Designing a minibinder against a heptose phosphate adenylyltransferase

The target is D-glycero-beta-D-manno-heptose 1-phosphate adenylyltransferase from a Chloroflexota bacterium.

Target sequence: MPRLIEARRVPVDDLEEFGRRERSLGHRVVLTNGCFDLLHPGHIAVIRAAADLGETLVVAVNSDDSVRRLKGPDRPVMNLDDRLTVLQSLRWIDMVVGFDQDTASELIEMLRPDCYVKGADYGPKPGTTPLPEWPTLQRLSVEVVFVPLLPGSTSTNLISRYGNTS

Starting binder sequence: MTFEEYREKARKLSEKYPDIDDRYRLFAQLSRLTNKLIKDSTKEQMEKLYDVLPEVFYEYSKDEDFDIEEFLDELEERFKEIL

This is the structural model for those sequences.
Amino acid sequence: MPRLIEARRVPVDDLEEFGRRERSLGHRVVLTNGCFDLLHPGHIAVIRAAADLGETLVVAVNSDDSVRRLKGPDRPVMNLDDRLTVLQSLRWIDMVVGFDQDTASELIEMLRPDCYVKGADYGPKPGTTPLPEWPTLQRLSVEVVFVPLLPGSTSTNLISRYGNTS
Amino acid sequence: MTFEEYREKARKLSEKYPDIDDRYRLFAQLSRLTNKLIKDSTKEQMEKLYDVLPEVFYEYSKDEDFDIEEFLDELEERFKEIL
């Protein structure tokens, strides 16, 4: 395939119409989400795996406020616009979208993806960490695919290795 | 599909993605294959499976000396407890 077109940025309010259009074209839509603050090889692995699973990869990115609620007041290091810009340059992503919620459940309702990709970084008790999107995923019959992180590629491990910047 | 059919397909996947650099692709495909194996599970069984699957995938994906047969043996043992 020749050079890919860069990912487009879609407002969250347009996500439902975007999903309907993709389905009408027969495209398998894949969704993954995250903070994507300080992009690292673990993020890349999840994104590449997700891209292999369908024709259209949508990457949803937590807003700055959502990241602060999830990670604390010193995060994100990179604001939403910068995080979206970096992701838009990756050849595997077709669409990026910012969102304010702390989970992807509403995005899943709006987009109606065929597949939802979750990075598998649960640590010593992976079975006790809830998948808050599970009730929505099950109700809508969305395929869930777990992608493990590469060894040593978590945000926590990288911060440890390269020093604390926040 | 039967677990024996699952084993055969999983072995072929491991041969297709032998390198640690492609380990994430292997497990993404194993996750999809597992979904076909468990597709008719009850809601209660699926809740237990979603607790177990990430744990097993995480444990074996980290293993520098990953062995598909050890993964399959562990998965089969866990599935007998749930299904």

Nothing here is measured in a lab: both the structures and the effect of each swap are computed predictions.

1. M46K changes a methionine in the binder's third helix that rests against target W134. The predicted effect on binding is favorable, and this variant becomes the parent sequence. The lysine keeps the W134 contact, and binder Y58 gains one with target Y122. Lysine may suit the site because its carbon chain can lie on the ring while its charge stays in water.

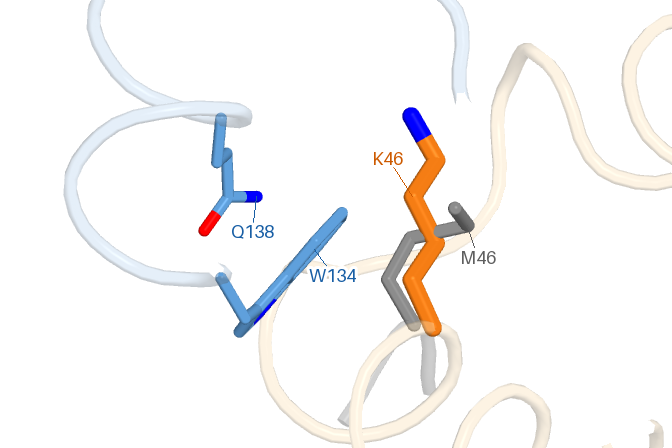
M46K beside target W134 and Q138, with the old side chain gray, the new one orange and target residues blue. Here and below, any dashes link polar atoms that lie close in one sampled model; a bond that most other predictions lack is treated as absent in the text.

2. Y50H replaces a helix 3 tyrosine that sits against target W134, V144 and F146. Under this swap, modelled binding is far worse, and the parent sequence stays. Histidine touches target L131 and W134 but leaves V144 and F146, while binder Y24 loses its hydrogen bond to target R48. The smaller, more polar ring probably fills this hydrophobic patch poorly.

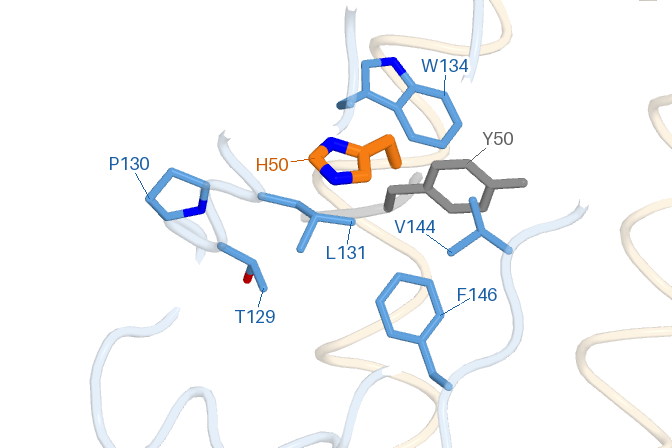
Y50H among target L131, W134, V144 and F146.

3. Y24K/D51I alters helices 2 and 3. Binder Y24 lies on target A45, R48 and A49 and hydrogen-bonds to R48, while binder D51 grazes target P130. The pair is predicted to weaken binding greatly and is dropped. The lysine keeps A45 but shifts toward target V147, L150 and the P148 backbone, and the isoleucine settles on P130. Losing the aromatic ring on the target helix may be the cost, though neither swap is tested alone.

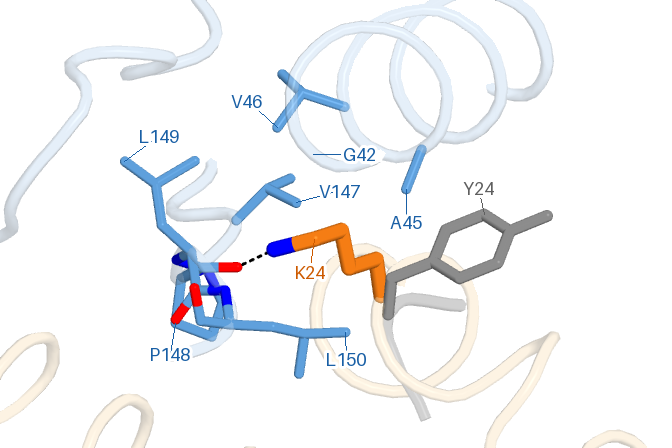
Y24K near target A45, V147, P148 and L150.

4. Y58R replaces a helix 3 tyrosine touching target D121 and Y122. In the model, it seems not to matter for binding, so the parent sequence stands. Arginine keeps only the Y122 contact, which suggests that this position does not need a ring.

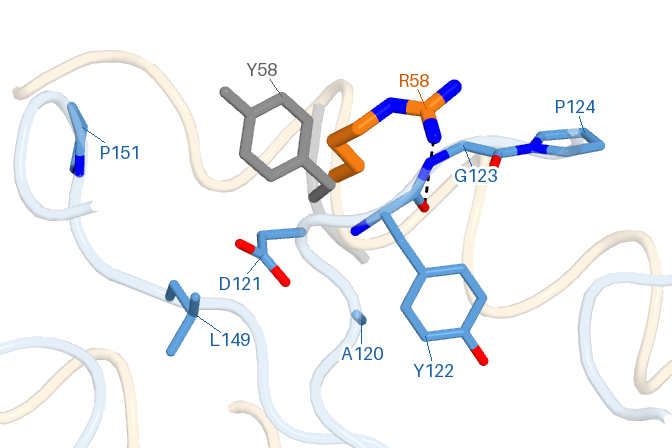
Y58R beside target D121 and Y122.

5. K43P/F57Y changes two helix 3 residues, the lysine touching target Q138 and the phenylalanine touching target F146. The variant shows better predicted binding and becomes the parent sequence. Both new residues keep those partners, while binder D51 gains a hydrogen bond to target T129 and binder Y58 reaches target L149. Proline often suits the start of a helix and might adjust how this one sits, but either swap could be responsible.

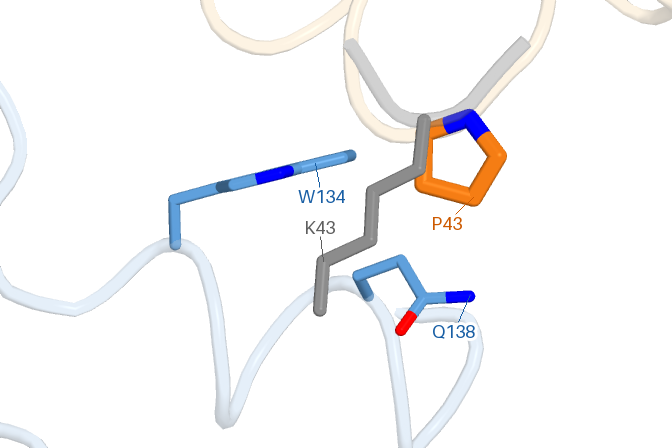
K43P near target W134 and Q138.

6. D51A removes a helix 3 aspartate that hydrogen-bonds to target T129 and leans on P130. Its computed effect on binding is about nil, and it is not kept. The alanine bonds to T129 through its backbone, and binder E55 bonds to the backbone of target G127, perhaps making up for the missing carboxylate.

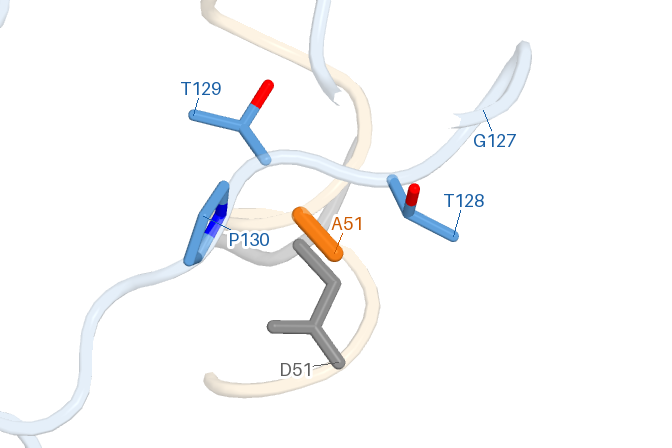
D51A beside the target loop from G127 to P130.

7. K46L/E47M replaces two charged helix 3 residues, both against target W134, with hydrophobic ones. Under these swaps, predicted binding is worse, and the parent sequence stays. Both still touch W134, but on helix 2, binder Y24 loses target R48 and binder R25 loses its salt bridge to target D52. Extra hydrophobicity here apparently does not repay the changes across the interface.

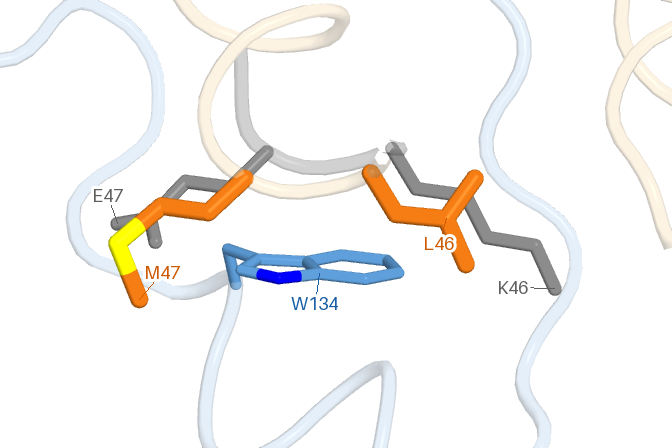
K46L/E47M beside target W134.

8. R32L/S41L/D51A/Y58Q combines four swaps. Binder R32, in helix 2, touches target L53 and V145 and forms a salt bridge with E143, but lies near the target's positive R28. Binder S41 is a loop residue with no steady contact. In helix 3, D51 engages target T129 and P130, and Y58 touches target D121, Y122 and L149. The combination is predicted to improve binding and becomes the parent sequence.

Binder L32 now lies against target E143 and V145, and binder Q58 meets target P148 and L149, hydrogen-bonding to the latter's backbone. Binder L41 and A51 make little or no contact, while binder Y50 gains target P130. Relief of charge repulsion and the new backbone bond are plausible reasons, though no single swap can take the credit.

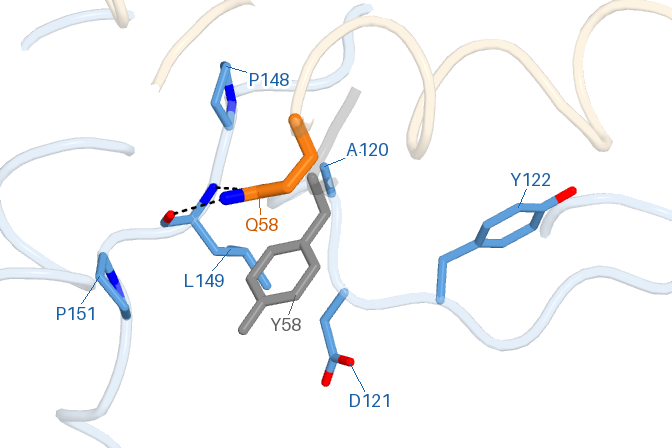
Y58Q among target D121, Y122, P148 and L149.

9. Y50D replaces the binder tyrosine that now touches target P130, W134, V144 and F146 and hydrogen-bonds to the V144 backbone. It seems to hurt modelled binding severely and is discarded. Aspartate only brushes target P124, and binder S31 loses its bond to the backbone of target F146. A short, charged side chain probably leaves the patch unfilled and is costly to bury.

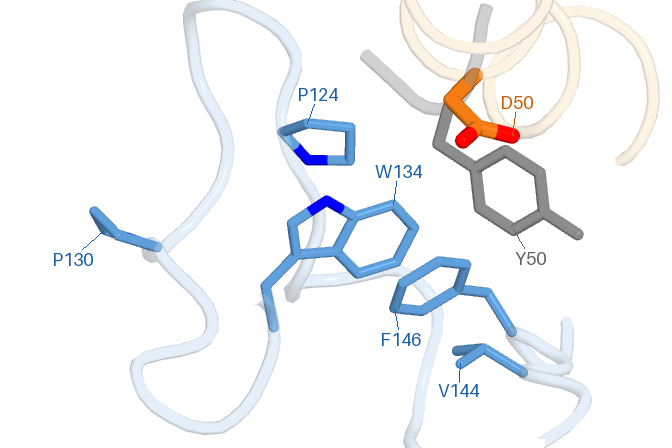
Y50D among target P124, P130, W134, V144 and F146.

10. A51L enlarges a helix 3 alanine that only skims target P124 and P130. The variant shows essentially unchanged predicted binding and is not kept. Leucine makes fuller contact with target P124, T129 and P130, so added packing on this loop appears to be worth little.

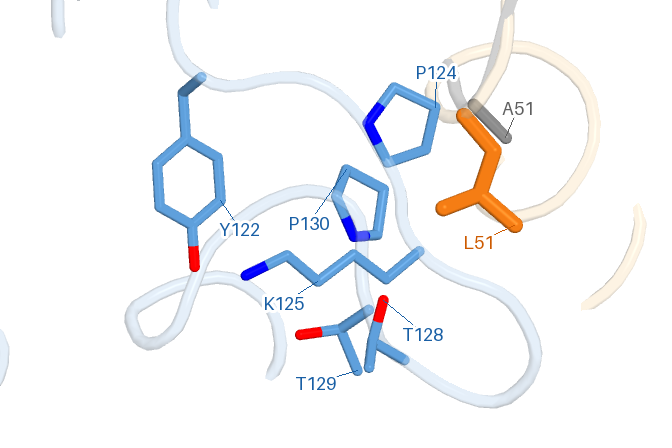
A51L beside target P124, T129 and P130.

11. L32V/Y50F/P54F/E55S alters both contact helices. Binder L32 touches target E143 and V145, binder Y50 fills the patch by target W134, and binder P54 rests on target A120 and F146. Binder E55 has no steady partner. The predicted effect on binding is strongly unfavorable, and the parent sequence stays.

Binder F50 has no hydroxyl to bond with target V144 and touches only P124 and F146. Binder F54 moves onto target D121, Y122, G123 and P148, and binder V32 meets target L53 and V145. The lost hydroxyl and the added bulk may both displace helix 3.

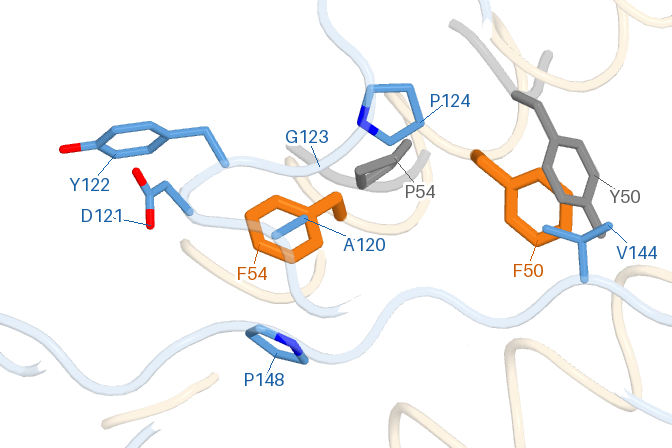
Y50F/P54F near target A120, Y122, P124, V144 and P148.

12. R25L/F27Y/L32Y/Y50F joins three helix 2 swaps to one at the tyrosine bonded to target V144. Binder R25 pairs with target D52, binder F27 touches target P148, and binder L32 lies on target E143 and V145. Under these swaps, computed binding is far worse, and none is kept.

Binder L25 trades the salt bridge for packing on target R48 and A49, and binder Y27 keeps its partner. Binder Y32 hydrogen-bonds to target R28 and E143, but binder F50 scarcely reaches target V144, and binder S31 loses its backbone partner. The new contacts apparently cannot replace the hold on the target strand.

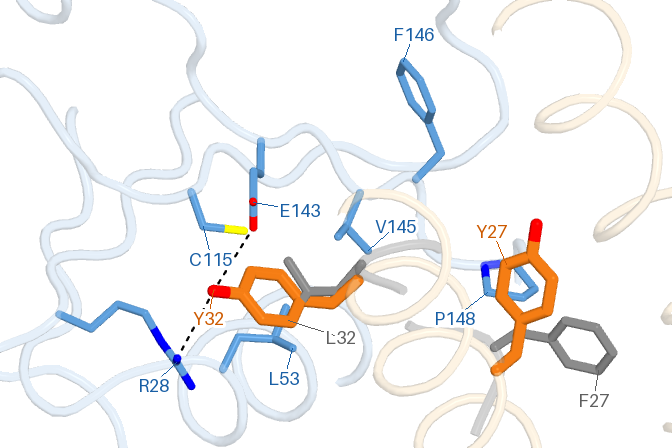
L32Y/F27Y near target R28, L53, E143, V145 and P148.

13. E47P/S61F changes a helix 3 glutamate touching target T129 and W134, and a serine farther along touching target P148. The pair is expected to weaken binding greatly and is dropped. The proline keeps W134 and the phenylalanine spreads over target P148, L150 and P151, but binder Q58 loses target P148 and its bond to L149. Proline may distort the helix, or the new ring may crowd out the glutamine.

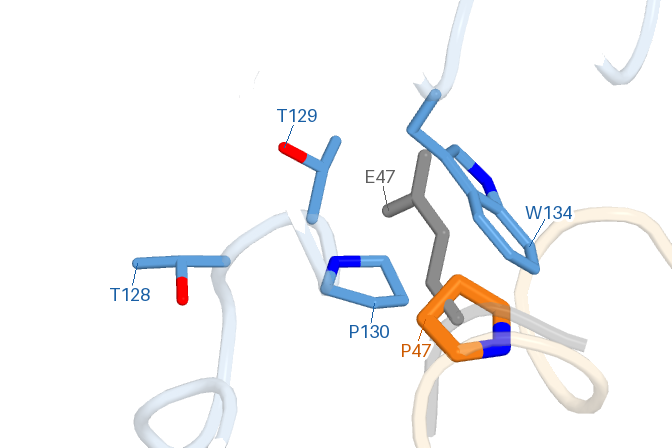
E47P beside target T129, P130 and W134.

14. K9E/Y17F/L32N/E55A includes only one firm contact, binder L32 on target E143 and V145. Binder Y17, in a loop, grazes target D52, while binder K9 (helix 1) and E55 have no steady partners. The set seems to hurt predicted binding, so the parent sequence stands. Binder N32 hydrogen-bonds to target R28 and touches L53 and V145, and the other new residues make no steady contact. Binder Y50 loses target P130 and its bond to V144, which may explain the decline.

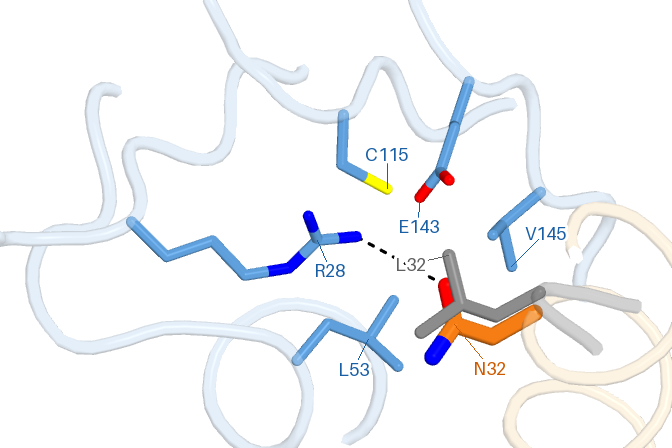
L32N among target R28, L53, E143 and V145.

15. Y24F/L32V/V52T/Q58P changes three contact residues plus binder V52, which has no steady partner. Binder Y24 covers target A45, A49 and V147, binder L32 touches target E143 and V145, and binder Q58 holds target P148 and L149. The variant shows much poorer modelled binding and is discarded.

Binder F24 meets target A45 and R48, binder V32 keeps only target E143, and binder P58 has no steady contact. Binder S31 and Y50 both lose their bonds to the target backbone. A proline disturbing helix 3 is one plausible cause among several.

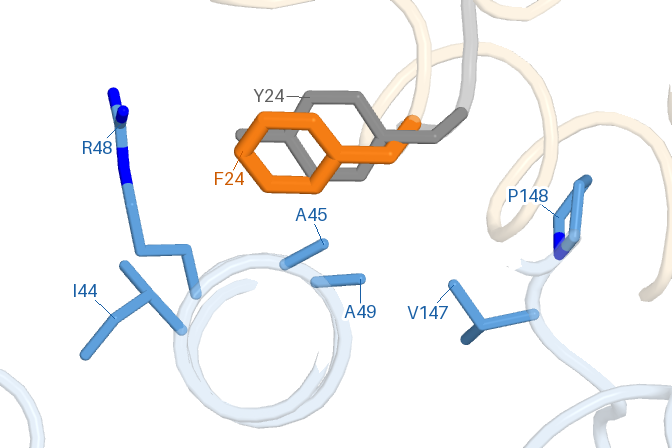
Y24F near target A45, R48, A49 and V147.

16. Q29Y/L32Y/A51Q/Q58L alters two glancing contacts, binder Q29 (helix 2) near target D52 and L53, and binder A51 near target P124 and P130. It also replaces the leucine on target E143 and V145 and the glutamine bonded to target L149. The computed effect on binding is strongly unfavorable, and the parent sequence stays.

Binder Y29 and Q51 hydrogen-bond to target D52 and the T128 backbone, respectively, and binder Y32 touches target L53 and V145. However, binder L58 makes only faint contact, and binder Y50 loses its bond to target V144. The larger side chains may push the helices out of position.

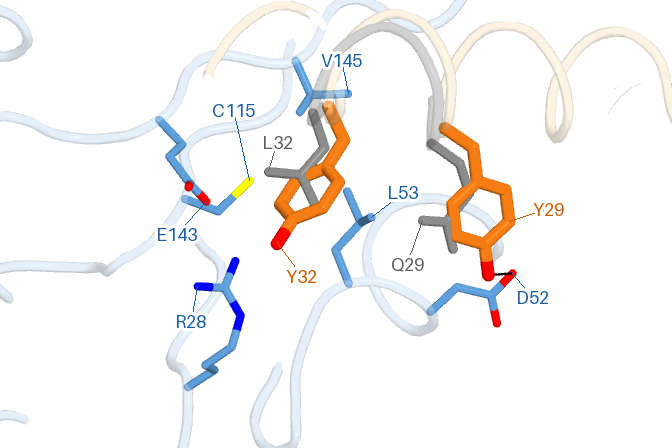
L32Y/Q29Y near target D52, L53, E143 and V145.

17. Y57F/Q58Y changes helix 3 neighbors, the tyrosine on target F146 and the glutamine on target P148 and L149. Under these swaps, predicted binding is about the same, and they are not kept. Binder F57 makes only light contact, and binder Y58 gives up the backbone bond to return to target D121 and Y122. That packing may compensate, and the bond appears dispensable.

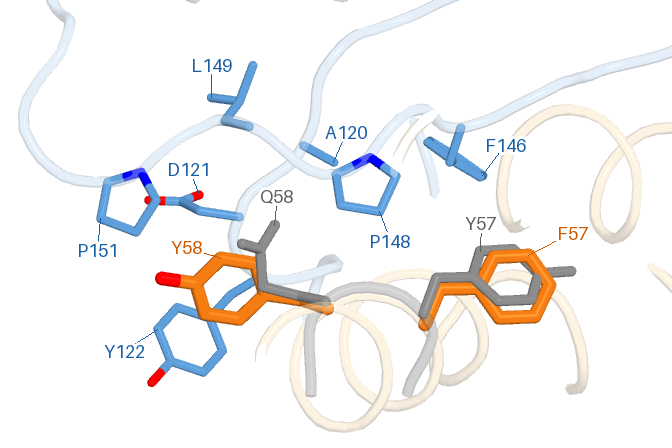
Q58Y/Y57F among target D121, Y122, F146, P148 and L149.

18. S31L replaces a helix 2 serine that touches target V145 and hydrogen-bonds to the F146 backbone. The swap is predicted to weaken binding greatly and is dropped. The model cannot place this variant reliably, so its contacts are unknown. Leucine cannot make the serine's side-chain bond and is probably too large to fit so near the strand.

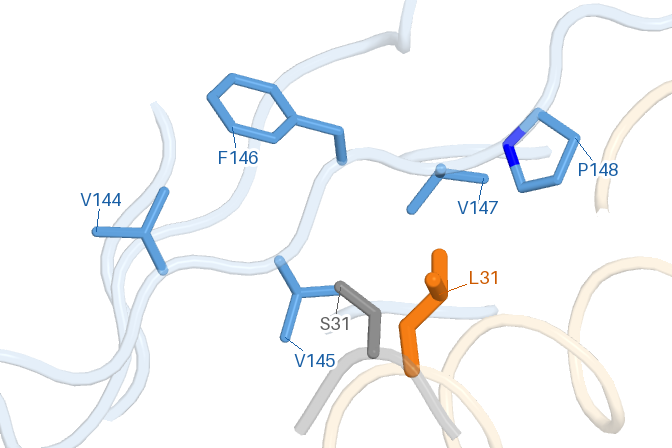
S31L beside the target strand around V145 and F146.

The best design is variant 8, which carries R32L/S41L/K43P/M46K/D51A/F57Y/Y58Q and is predicted to bind far better than the start, with a confidently modelled interface.

Final binder sequence: MTFEEYREKARKLSEKYPDIDDRYRLFAQLSLLTNKLIKDLTPEQKEKLYAVLPEVYQEYSKDEDFDIEEFLDELEERFKEIL

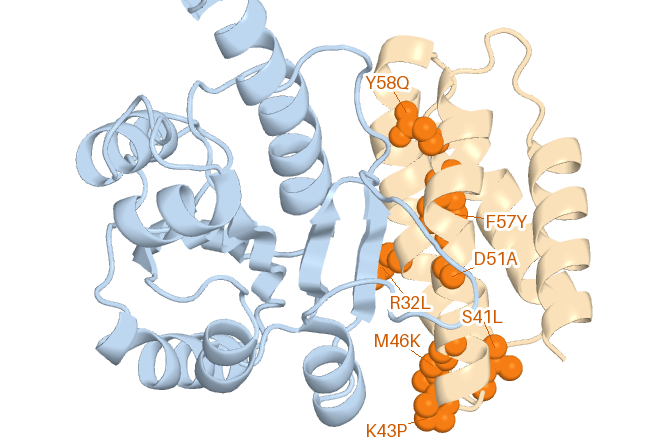
The final complex, with the target pale blue, the binder pale orange and side chains that differ from the start as orange spheres.

The predictions favor a binder that holds the target strand around V144 to F146 by packing and by hydrogen bonds to its backbone. The clearest preferences are a small hydrogen-bonding serine at binder position 31 and a tyrosine at 50, whose ring lies among target P130, W134, V144 and F146. Every replacement of either fares far worse, although phenylalanine at 50 appears only alongside other swaps. Binder N35 also bonds to this strand but is never varied.

Around that core, the favored design puts Y24 on target A45, A49 and V147, R25 opposite target D52, leucine at 32 on target E143 and V145, and a compact P54 on target A120 and F146. Binder F27 and S61 touch target P148. Support for these choices is less direct, because they change only in combinations. Lysine is preferred to methionine at binder position 46, while 51 and 58 accept several kinds of side chain.

The predictions argue against bulk at binder position 31 and a smaller polar residue at 50. More tentatively, they disfavor proline at 47 or 58 and making 46 and 47 both hydrophobic. In these models, extra contacts at the rim do not make up for a loosened hold on the target strand.